Substitutions in a nanobody designed against a Streptomyces STAS domain-containing protein

The target was a STAS domain-containing protein from Streptomyces.

Target sequence: MLLVTHRSDRAVVIALRGEVDLESVEPLRLALDREARQGGVPVVLDLSAVGFADTAMINVLLRARPGLGDRLRLAAPSALVMRLLRVLSLDEVFTIRAGRAACLDV

Starting nanobody, numbered sequentially along its chain: EVQLVESGGGLVQPGGSLTLSCAASGFTVSSYSIAWYRQAPGKKRELVAGILFLGDTYYMDSVKGRFTISRDNAKNSVYLQMNSLRAEDTAVYYCATRFVDEDDDDPDSIKTLWGQGTLVTVSS

Modelled complex:
Amino acid sequence: MLLVTHRSDRAVVIALRGEVDLESVEPLRLALDREARQGGVPVVLDLSAVGFADTAMINVLLRARPGLGDRLRLAAPSALVMRLLRVLSLDEVFTIRAGRAACLDV
Amino acid sequence: EVQLVESGGGLVQPGGSLTLSCAASGFTVSSYSIAWYRQAPGKKRELVAGILFLGDTYYMDSVKGRFTISRDNAKNSVYLQMNSLRAEDTAVYYCATRFVDEDDDDPDSIKTLWGQGTLVTVSS
């Protein structure tokens, strides 16, 4: 899994690529923890290049919610990731949008 | 036959407490994520809280700090402890679970099992 962070005055964009599972999820956890401590702008998690994710990613996102609140936004999850969220009834819990720009129009 | 049955609703004064129960039959409650929803008169059904099959919980902002969800695997049940109740908590409360319909090859075919609901009234 690759993780790249892009910072601007308007948002922090965390772009992921590859597979997010128990073996690969730790960089995401650390990145979200760092942004929770800094405050301020929206944190957009770009999931467009995530080909596989399991409950390890979901748990990291859930545990990040107390610190990030409404700042955390999910951009472009794949059909497989959306199905995982829906089965867990989490599609109503997170802010989910079709792309990075739509996450800023919340 | 699979069922969810809510119980424990009633009339309570503001500031009071109630515990709702969600009993599952026909399936093992710890194998699924269970969520509580509520519907006030004239409003849409809204998510309140949930418990994932591995035990992690989440709460919507309107109830965080006042409501606690828990699961008892021996009784095959999920509970919603409601404290510091307010008039705006008045609603019919439902538990629900979602599952993939195995008879449907559509990977987006997710079904929701709802209970019949239990009424909570918070009133002086």
């Amino acid at each position: 899994m690759l993780l790249v962070t892009h910072r601007s005055d308007r948002a922090v964009v965390i772009a992921l690529r590859g597979e997010v599972d128990l073996e690969s999820v730790e960089p995401l956890r650390l990145a979200l923890d760092r942004e929770a401590r800094q405050g301020g702008v929206p944190v957009v998690l770009d999931l467009s290049a995530v080909g596989f994710a399991d409950t390890a990613m979901i748990n990291v996102l859930l545990r990040a919610r107390p610190g990030l609140g409404d700042r955390l936004r999910l951009a472009a999850p794949s059909a497989l990731v959306m199905r995982l969220l829906r089965v867990l009834s989490l599609d109503e819990v997170f802010t989910i949008r079709a792309g990075r720009a739509a996450c800023l129009d919340v | 036959e699979v069922q969810l049955v809510e119980s424990g609703g009633g009339l309570v004064q503001p500031g009071g407490s109630l515990t709702l129960s969600c009993a599952a039959s026909g399936f093992t409650v710890s194998s699924y994520s269970i969520a509580w929803y509520r519907q006030a008169p004239g409003k849409k059904r809204e998510l309140v809280a949930g418990i994932l099959f591995l035990g992690d919980t989440y709460y919507m902002d309107s109830v965080k700090g006042r409501f606690t969800i828990s699961r008892d695997n021996a009784k095959n049940s999920v509970y919603l402890q409601m404290n510091s109740l307010r008039a705006e908590d008045t609603a019919v409360y439902y538990c629900a679970t979602r599952f993939v319909d195995e008879d449907d090859d559509d990977p987006d075919s997710i079904k929701t099992l709802w209970g019949q609901g239990t009424l909570v009234t918070v009133s002086s």

All structures and outcomes described here were computed predictions, not measurements.

The first trial made Asp56→Met/Pro107→Asp/Ile110→Pro in the binder. Asp56, in CDR2, had formed a salt bridge with target Arg63. In CDR3, the Pro107 backbone had hydrogen-bonded to target Arg83, and Ile110 had rested against target Arg86 and Val87. Engagement with the target was predicted to be roughly preserved, and the starting design was retained. Met56 lay against target Asn59, Leu62 and Arg63, Pro110 kept the isoleucine's partners, and Asp107 made no lasting contact. Gains in one loop may have offset losses in the other.

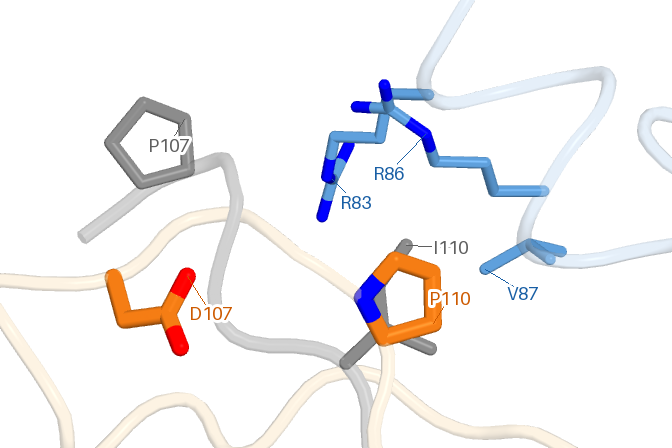
Ile110→Pro and Pro107→Asp beside target Arg83, Arg86 and Val87, with old side chains gray, new ones orange and target residues blue. These views use one predicted model apiece and draw its polar contacts as dashes; some don't hold up in repeat predictions, and the text doesn't count them.

The second trial made Leu54→Gly in CDR2, where the leucine had only grazed target Thr55. According to the prediction, this variant bound better than the starting design, and it became the best design so far. Gly54 had no stable target partner, so contacts did not explain the gain, although glycine may have let the loop turn more easily.

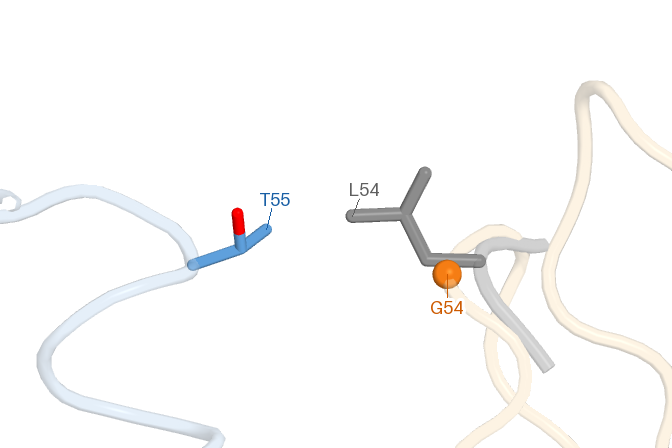
Leu54→Gly beside target Thr55.

The third trial introduced Arg98→Ile/Asp108→Lys in CDR3. Arg98 had formed salt bridges with target Asp91 and Glu92, hydrogen-bonded to target Ser89 and the Arg86 backbone, and lain against Val87. Asp108 had merely brushed target Arg83. The pair was computed to be highly unfavorable for binding, and no reliable complex emerged. Isoleucine cannot reproduce arginine's polar interactions, a plausible cause, though the charge reversal at binder position 108 may have contributed.

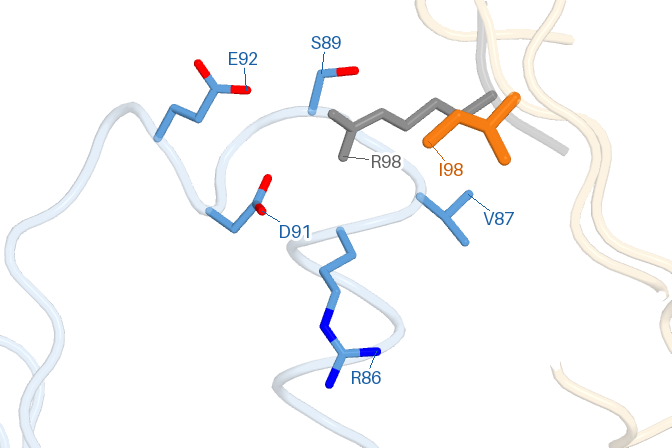
Arg98→Ile, overlaid on the earlier design's pose, with target Arg86, Ser89, Asp91 and Glu92.

The fourth trial, Arg98→Tyr/Ile110→Leu, replaced the same arginine along with the isoleucine that touched target Arg86 and Val87. With these substitutions, predicted binding went down sharply, and the binder could not be placed with confidence. Tyrosine offers no positive charge to the target's acidic pair, and leucine branches differently from isoleucine, so either change could have been responsible.

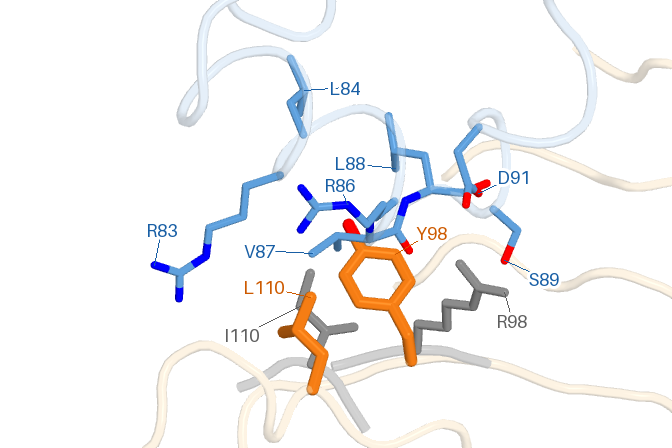
Arg98→Tyr/Ile110→Leu, overlaid on the earlier design's pose, near target Arg86, Val87, Ser89 and Asp91.

The fifth trial made Ile110→Thr alone, at the same contact with target Arg86 and Val87. It left the nanobody a far weaker predicted binder, without a well-defined binding mode. Threonine branches like isoleucine but is smaller and carries a hydroxyl, which suggested that this patch, a valine beside an arginine's aliphatic stem, preferred a nonpolar partner.

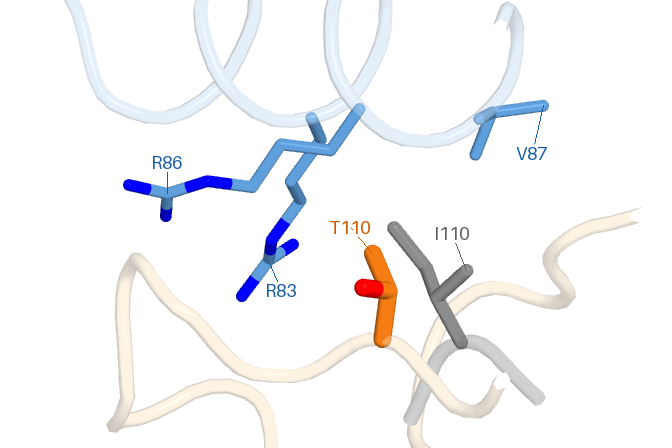
Ile110→Thr beside target Arg83, Arg86 and Val87.

The sixth trial introduced Ser33→Asn/Leu52→Asn. Ser33, in CDR1, had touched target Leu88, while Leu52, in CDR2, had sat against target Leu62 and Leu88. The variant's affinity was estimated to be far lower than that of the best design so far. Its contacts were uncertain, but two polar amides were probably a poor match for the target's leucines.

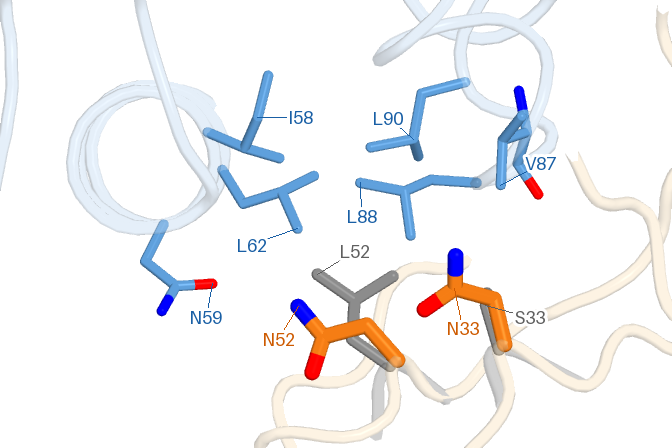
Ser33→Asn/Leu52→Asn, overlaid on the earlier design's pose, near target Leu62, Leu88 and Leu90.

The seventh trial, Val100→Ala, shortened a CDR3 side chain that had leaned on target Arg83. Engagement was expected to be largely preserved, and the substitution was not carried forward. Ala100 only skimmed target Arg83 and Val87, implying that the valine's packing had contributed little.

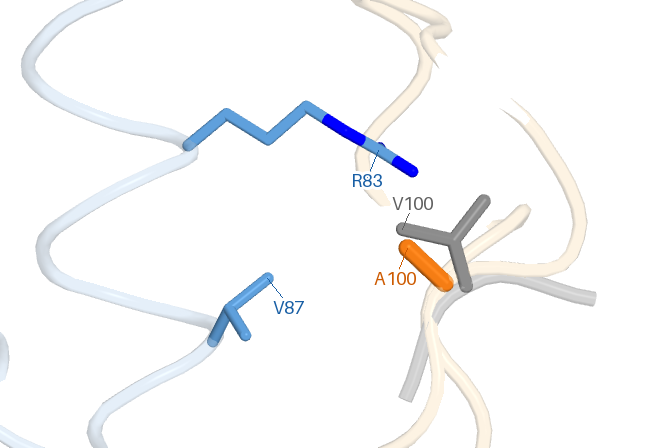
Val100→Ala beside target Arg83 and Val87.

The eighth trial made Pro107→Asp/Ile110→Pro, replacing the proline that hydrogen-bonded to target Arg83 and the isoleucine against target Arg86 and Val87. The pair was predicted to be strongly unfavorable for binding and gave no dependable complex. It had been tolerated in the first trial, when the binder carried Met56 and Leu54, so its effect apparently depended on CDR2, perhaps on the methionine's additional packing.

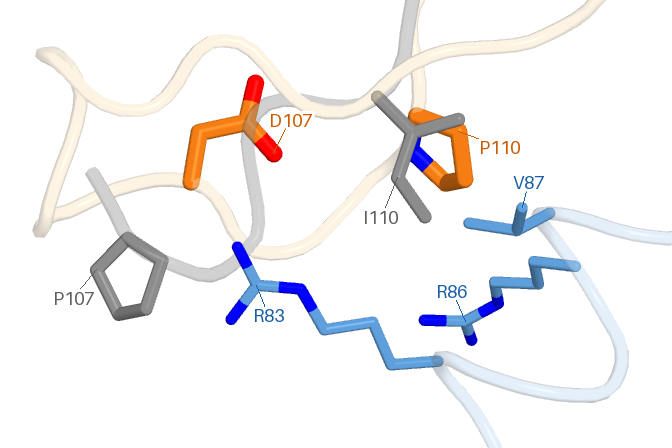
Pro107→Asp/Ile110→Pro beside target Arg83, Arg86 and Val87.

The ninth trial made Phe53→Ile in CDR2, where the phenylalanine had contacted target Thr55 and Leu88. Modelled binding went down, and the binder's position became uncertain. Hydrophobicity alone seemed insufficient here, and isoleucine's branch close to the backbone may have fitted the loop poorly.

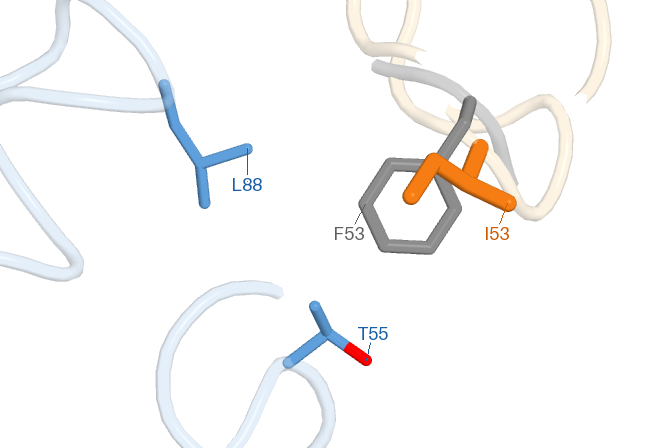
Phe53→Ile beside target Thr55 and Leu88.

The tenth trial combined Leu52→Trp/Pro107→Glu. The leucine had nestled against target Leu62 and Leu88, and the proline backbone had bonded to target Arg83. The changes left a much weaker binder in the prediction, with no trustworthy interface. Tryptophan may have been too bulky, though losing the proline could also have loosened CDR3.

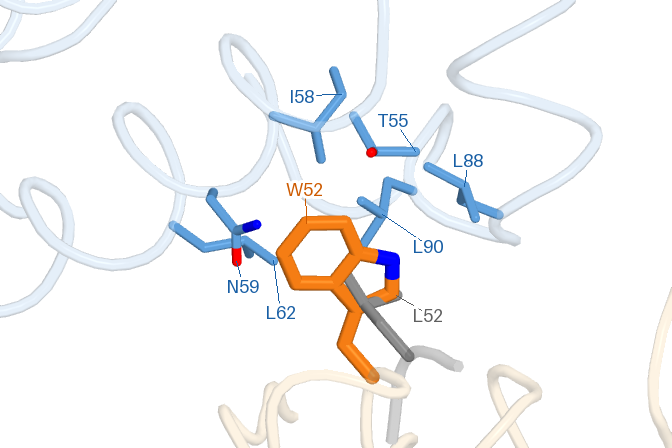
Leu52→Trp near target Ile58, Leu62, Leu88 and Leu90.

The eleventh trial introduced Tyr58→Phe/Ile110→Val. Tyr58, in CDR2, had lain on target Leu62, Leu90 and Val93, and Ile110 on target Arg86 and Val87. Affinity was estimated to be higher than that of the best design so far, and both substitutions were kept. Phe58 contacted target Ser89, Leu90 and Val93, Val110 retained the isoleucine's partners, and binder Arg98 lost its contacts with target Ser89. Both changes trimmed a side chain while keeping nonpolar surface, which may have eased the fit, but neither could be credited alone.

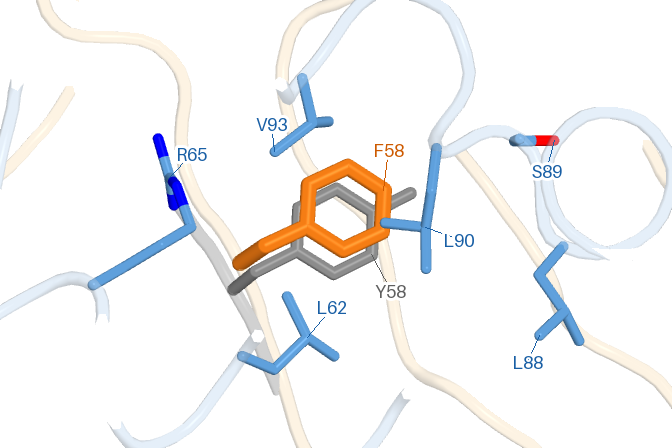
Tyr58→Phe near target Leu62, Ser89, Leu90 and Val93.

The twelfth trial made Ser33→His/Leu52→Trp. By then, Ser33 both touched target Leu88 and hydrogen-bonded to its backbone, while Leu52 reached target Leu62, Leu88 and Leu90. Engagement was predicted to be severely impaired, and no convincing arrangement was found. Enlarging two side chains that faced the same target leucine probably crowded the interface.

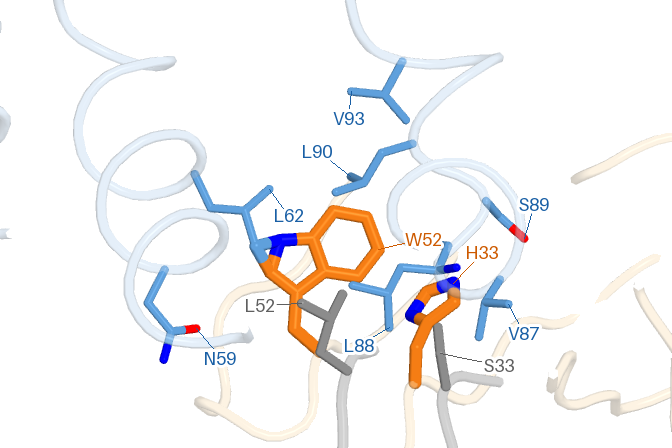
Ser33→His/Leu52→Trp near target Leu62, Leu88 and Leu90.

The thirteenth trial made Phe58→Tyr/Val100→Thr, adding hydroxyls to the ring against target Ser89, Leu90 and Val93 and at the contact with target Arg83. According to the prediction, the variant bound about as well as the best design so far, which was retained. Tyr58 met target Leu62, Leu90 and Val93, and Thr100 stayed against target Arg83. Among other shifts, binder Arg98 regained a salt bridge to target Glu92, while binder Leu52 lost touch with target Leu90. These small exchanges may have cancelled out.

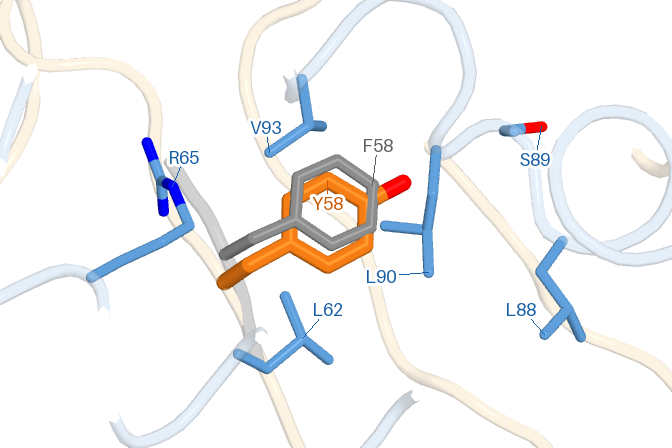
Phe58→Tyr near target Leu62, Ser89, Leu90 and Val93.

The fourteenth trial introduced Leu52→Phe/Asp56→Gly/Tyr59→Leu in CDR2. Leu52 had contacted the three target leucines, Asp56 had paired with target Arg63, and Tyr59 had scarcely reached target Arg65. The combination was computed to be very unfavorable for binding, leaving its contacts unresolved. This agreed with the earlier aromatic replacements at binder position 52 and suggested limited room, although none had been tested alone.

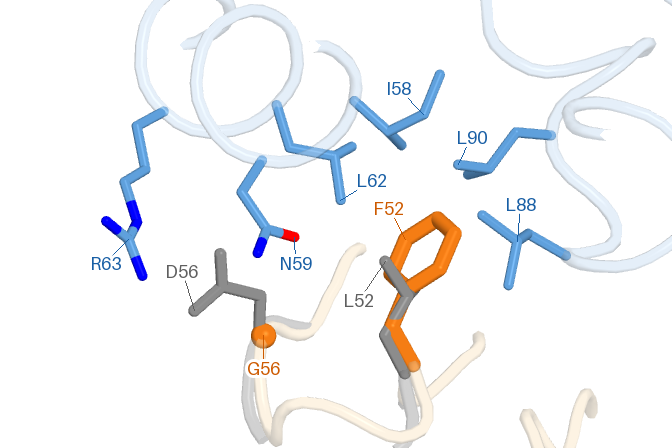
Leu52→Phe and Asp56→Gly, overlaid on the earlier design's pose, near target Leu62, Arg63 and Leu88.

The fifteenth trial, Phe58→Met/Tyr59→Phe, altered the ring against target Ser89, Leu90 and Val93 and its neighbor at the edge of target Arg65. Predicted binding fell steeply, and the complex could not be modelled reliably. Since Tyr59 had made so little contact, exchanging the flat ring at position 58 for a flexible chain seemed the likelier cause.

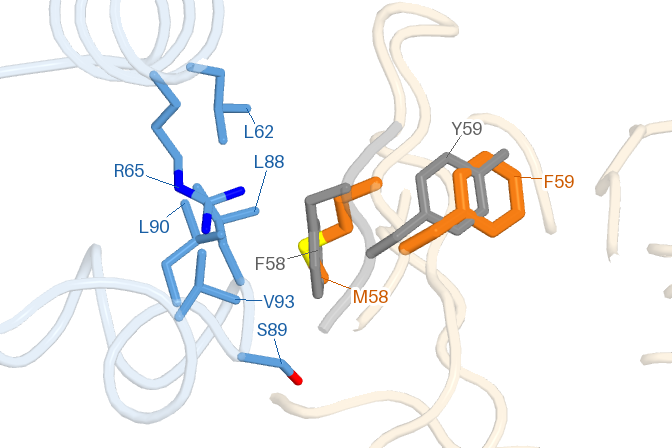
Phe58→Met/Tyr59→Phe near target Arg65, Ser89, Leu90 and Val93.

The sixteenth trial made Phe53→Pro/Asp56→Ala/Arg98→Lys. Phe53 had contacted target Thr55 and Leu88, and Asp56 had paired with target Arg63. Arg98 had engaged the target's Arg86 backbone, Val87 and Asp91. The substitutions left the nanobody a stronger predicted binder, and all three were carried forward. Lys98 kept the packing with target Val87 and the salt bridge to Asp91, whereas Pro53 only brushed target Leu88, and Ala56 lightly touched target Asn59 and Leu62. Binder Leu52 also lost contact with target Leu90. These sparser contacts did not explain the gain, though proline may have steadied CDR2.

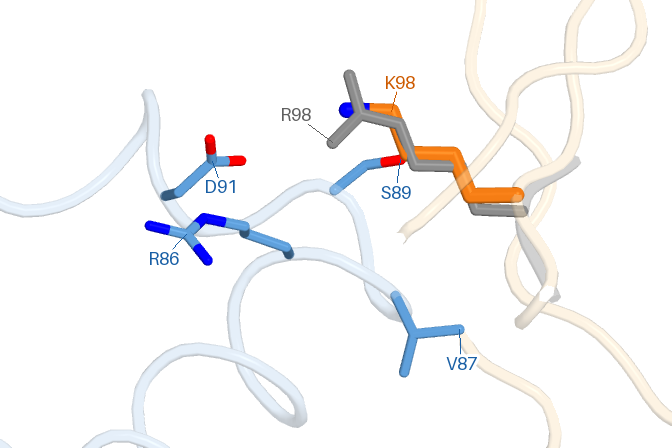
Arg98→Lys beside target Arg86, Val87, Ser89 and Asp91.

The seventeenth trial introduced Ser33→Leu/Leu52→Val. Ser33 had touched target Leu88 and bonded to its backbone, and Leu52 had rested on target Leu62 and Leu88. Affinity was estimated to be far higher than that of the best design so far, which this variant replaced. Leu33 lay against target Leu88 without the hydrogen bond, and Val52 kept both leucine contacts. In the binder's framework, Tyr37 gained hydrogen bonds to target Ser89 and Glu92, and Leu47 met that same glutamate. Binder Lys98 lost its salt bridge to target Asp91, and Phe58 its contact with target Ser89. Growing one side chain while shrinking the other may have reseated the binder around target Leu88 and brought the framework within reach.

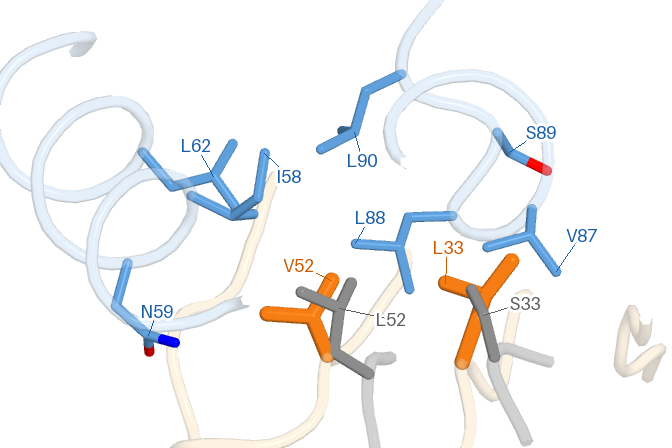
Ser33→Leu/Leu52→Val near target Leu62, Val87, Leu88 and Ser89.

The eighteenth trial made Lys98→Arg. The lysine by then lay against target Val87, hydrogen-bonded to target Ser89 and formed a salt bridge with target Glu92. Engagement was predicted to be greatly impaired, with no credible binding mode. Arginine had served in earlier designs and carries the same charge, so the rearranged interface may have lacked room for its larger guanidinium group.

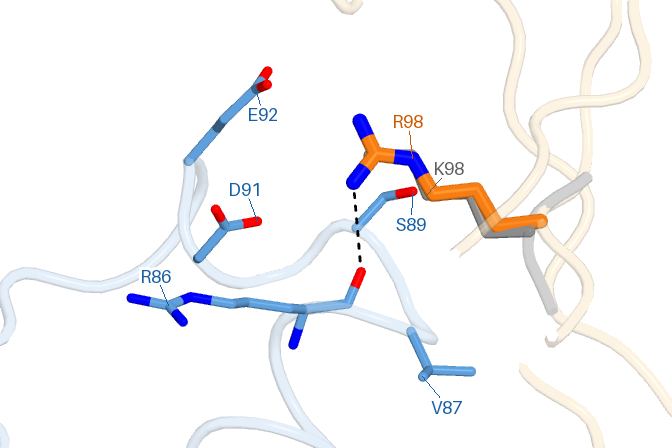
Lys98→Arg beside target Val87, Ser89, Asp91 and Glu92.

The nineteenth trial made Ala56→Asp. The alanine had settled against target Asn59, Leu62 and Arg63, with a hydrogen bond from its backbone to Asn59. According to the prediction, the variant bound far worse than the best design so far, and its placement was unreliable. Although aspartate had earlier paired with target Arg63, the closer seating of CDR2 may now have pressed its charge against target Leu62.

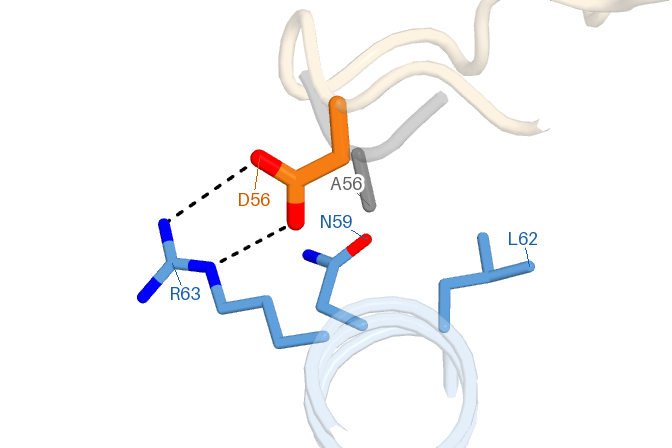
Ala56→Asp beside target Asn59, Leu62 and Arg63.

The best design overall came from the seventeenth trial and carried Ser33→Leu/Leu52→Val/Phe53→Pro/Leu54→Gly/Asp56→Ala/Tyr58→Phe/Arg98→Lys/Ile110→Val. It was predicted to bind far better than the starting design, through a confidently modelled interface.

Final sequence: EVQLVESGGGLVQPGGSLTLSCAASGFTVSSYLIAWYRQAPGKKRELVAGIVPGGATFYMDSVKGRFTISRDNAKNSVYLQMNSLRAEDTAVYYCATKFVDEDDDDPDSVKTLWGQGTLVTVSS

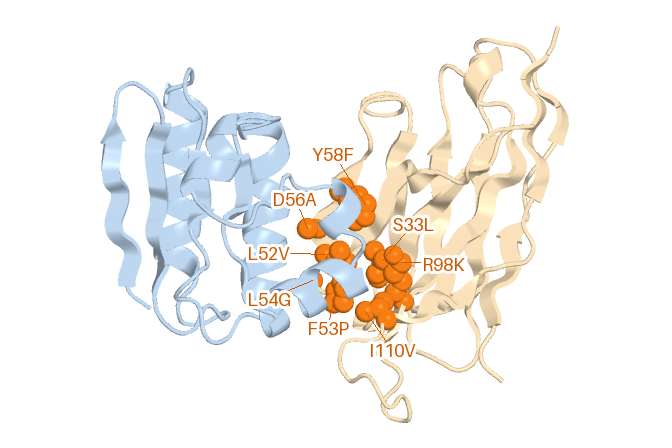
The final complex, with the target pale blue, the binder pale orange and side chains that differ from the start as orange spheres.

Taken together, the predictions favored covering target Leu62, Leu88, Leu90 and Val93 with well-fitted nonpolar side chains: leucine at binder position 33, paired with valine at 52, and an aromatic ring at 58. They also favored a compact CDR2, in which Pro53, Gly54 and Ala56 offered backbone hydrogen bonds to target Asn59 and Arg63. The target's Ser89 and Glu92 were best met by framework Tyr37 and a positive charge at position 98, specifically lysine in the final arrangement. Target Arg86 and Val87 suited a modest nonpolar residue such as valine at binder position 110, whereas position 100 was more permissive.

The predictions disfavored threonine at binder position 110, isoleucine at 53 and, in the final interface, arginine at 98 or aspartate at 56. On the less certain evidence of combined substitutions, they also disfavored aromatic or polar residues at 52, asparagine or histidine at 33, methionine at 58, uncharged residues at 98 and, in most settings, acidic residues at 107.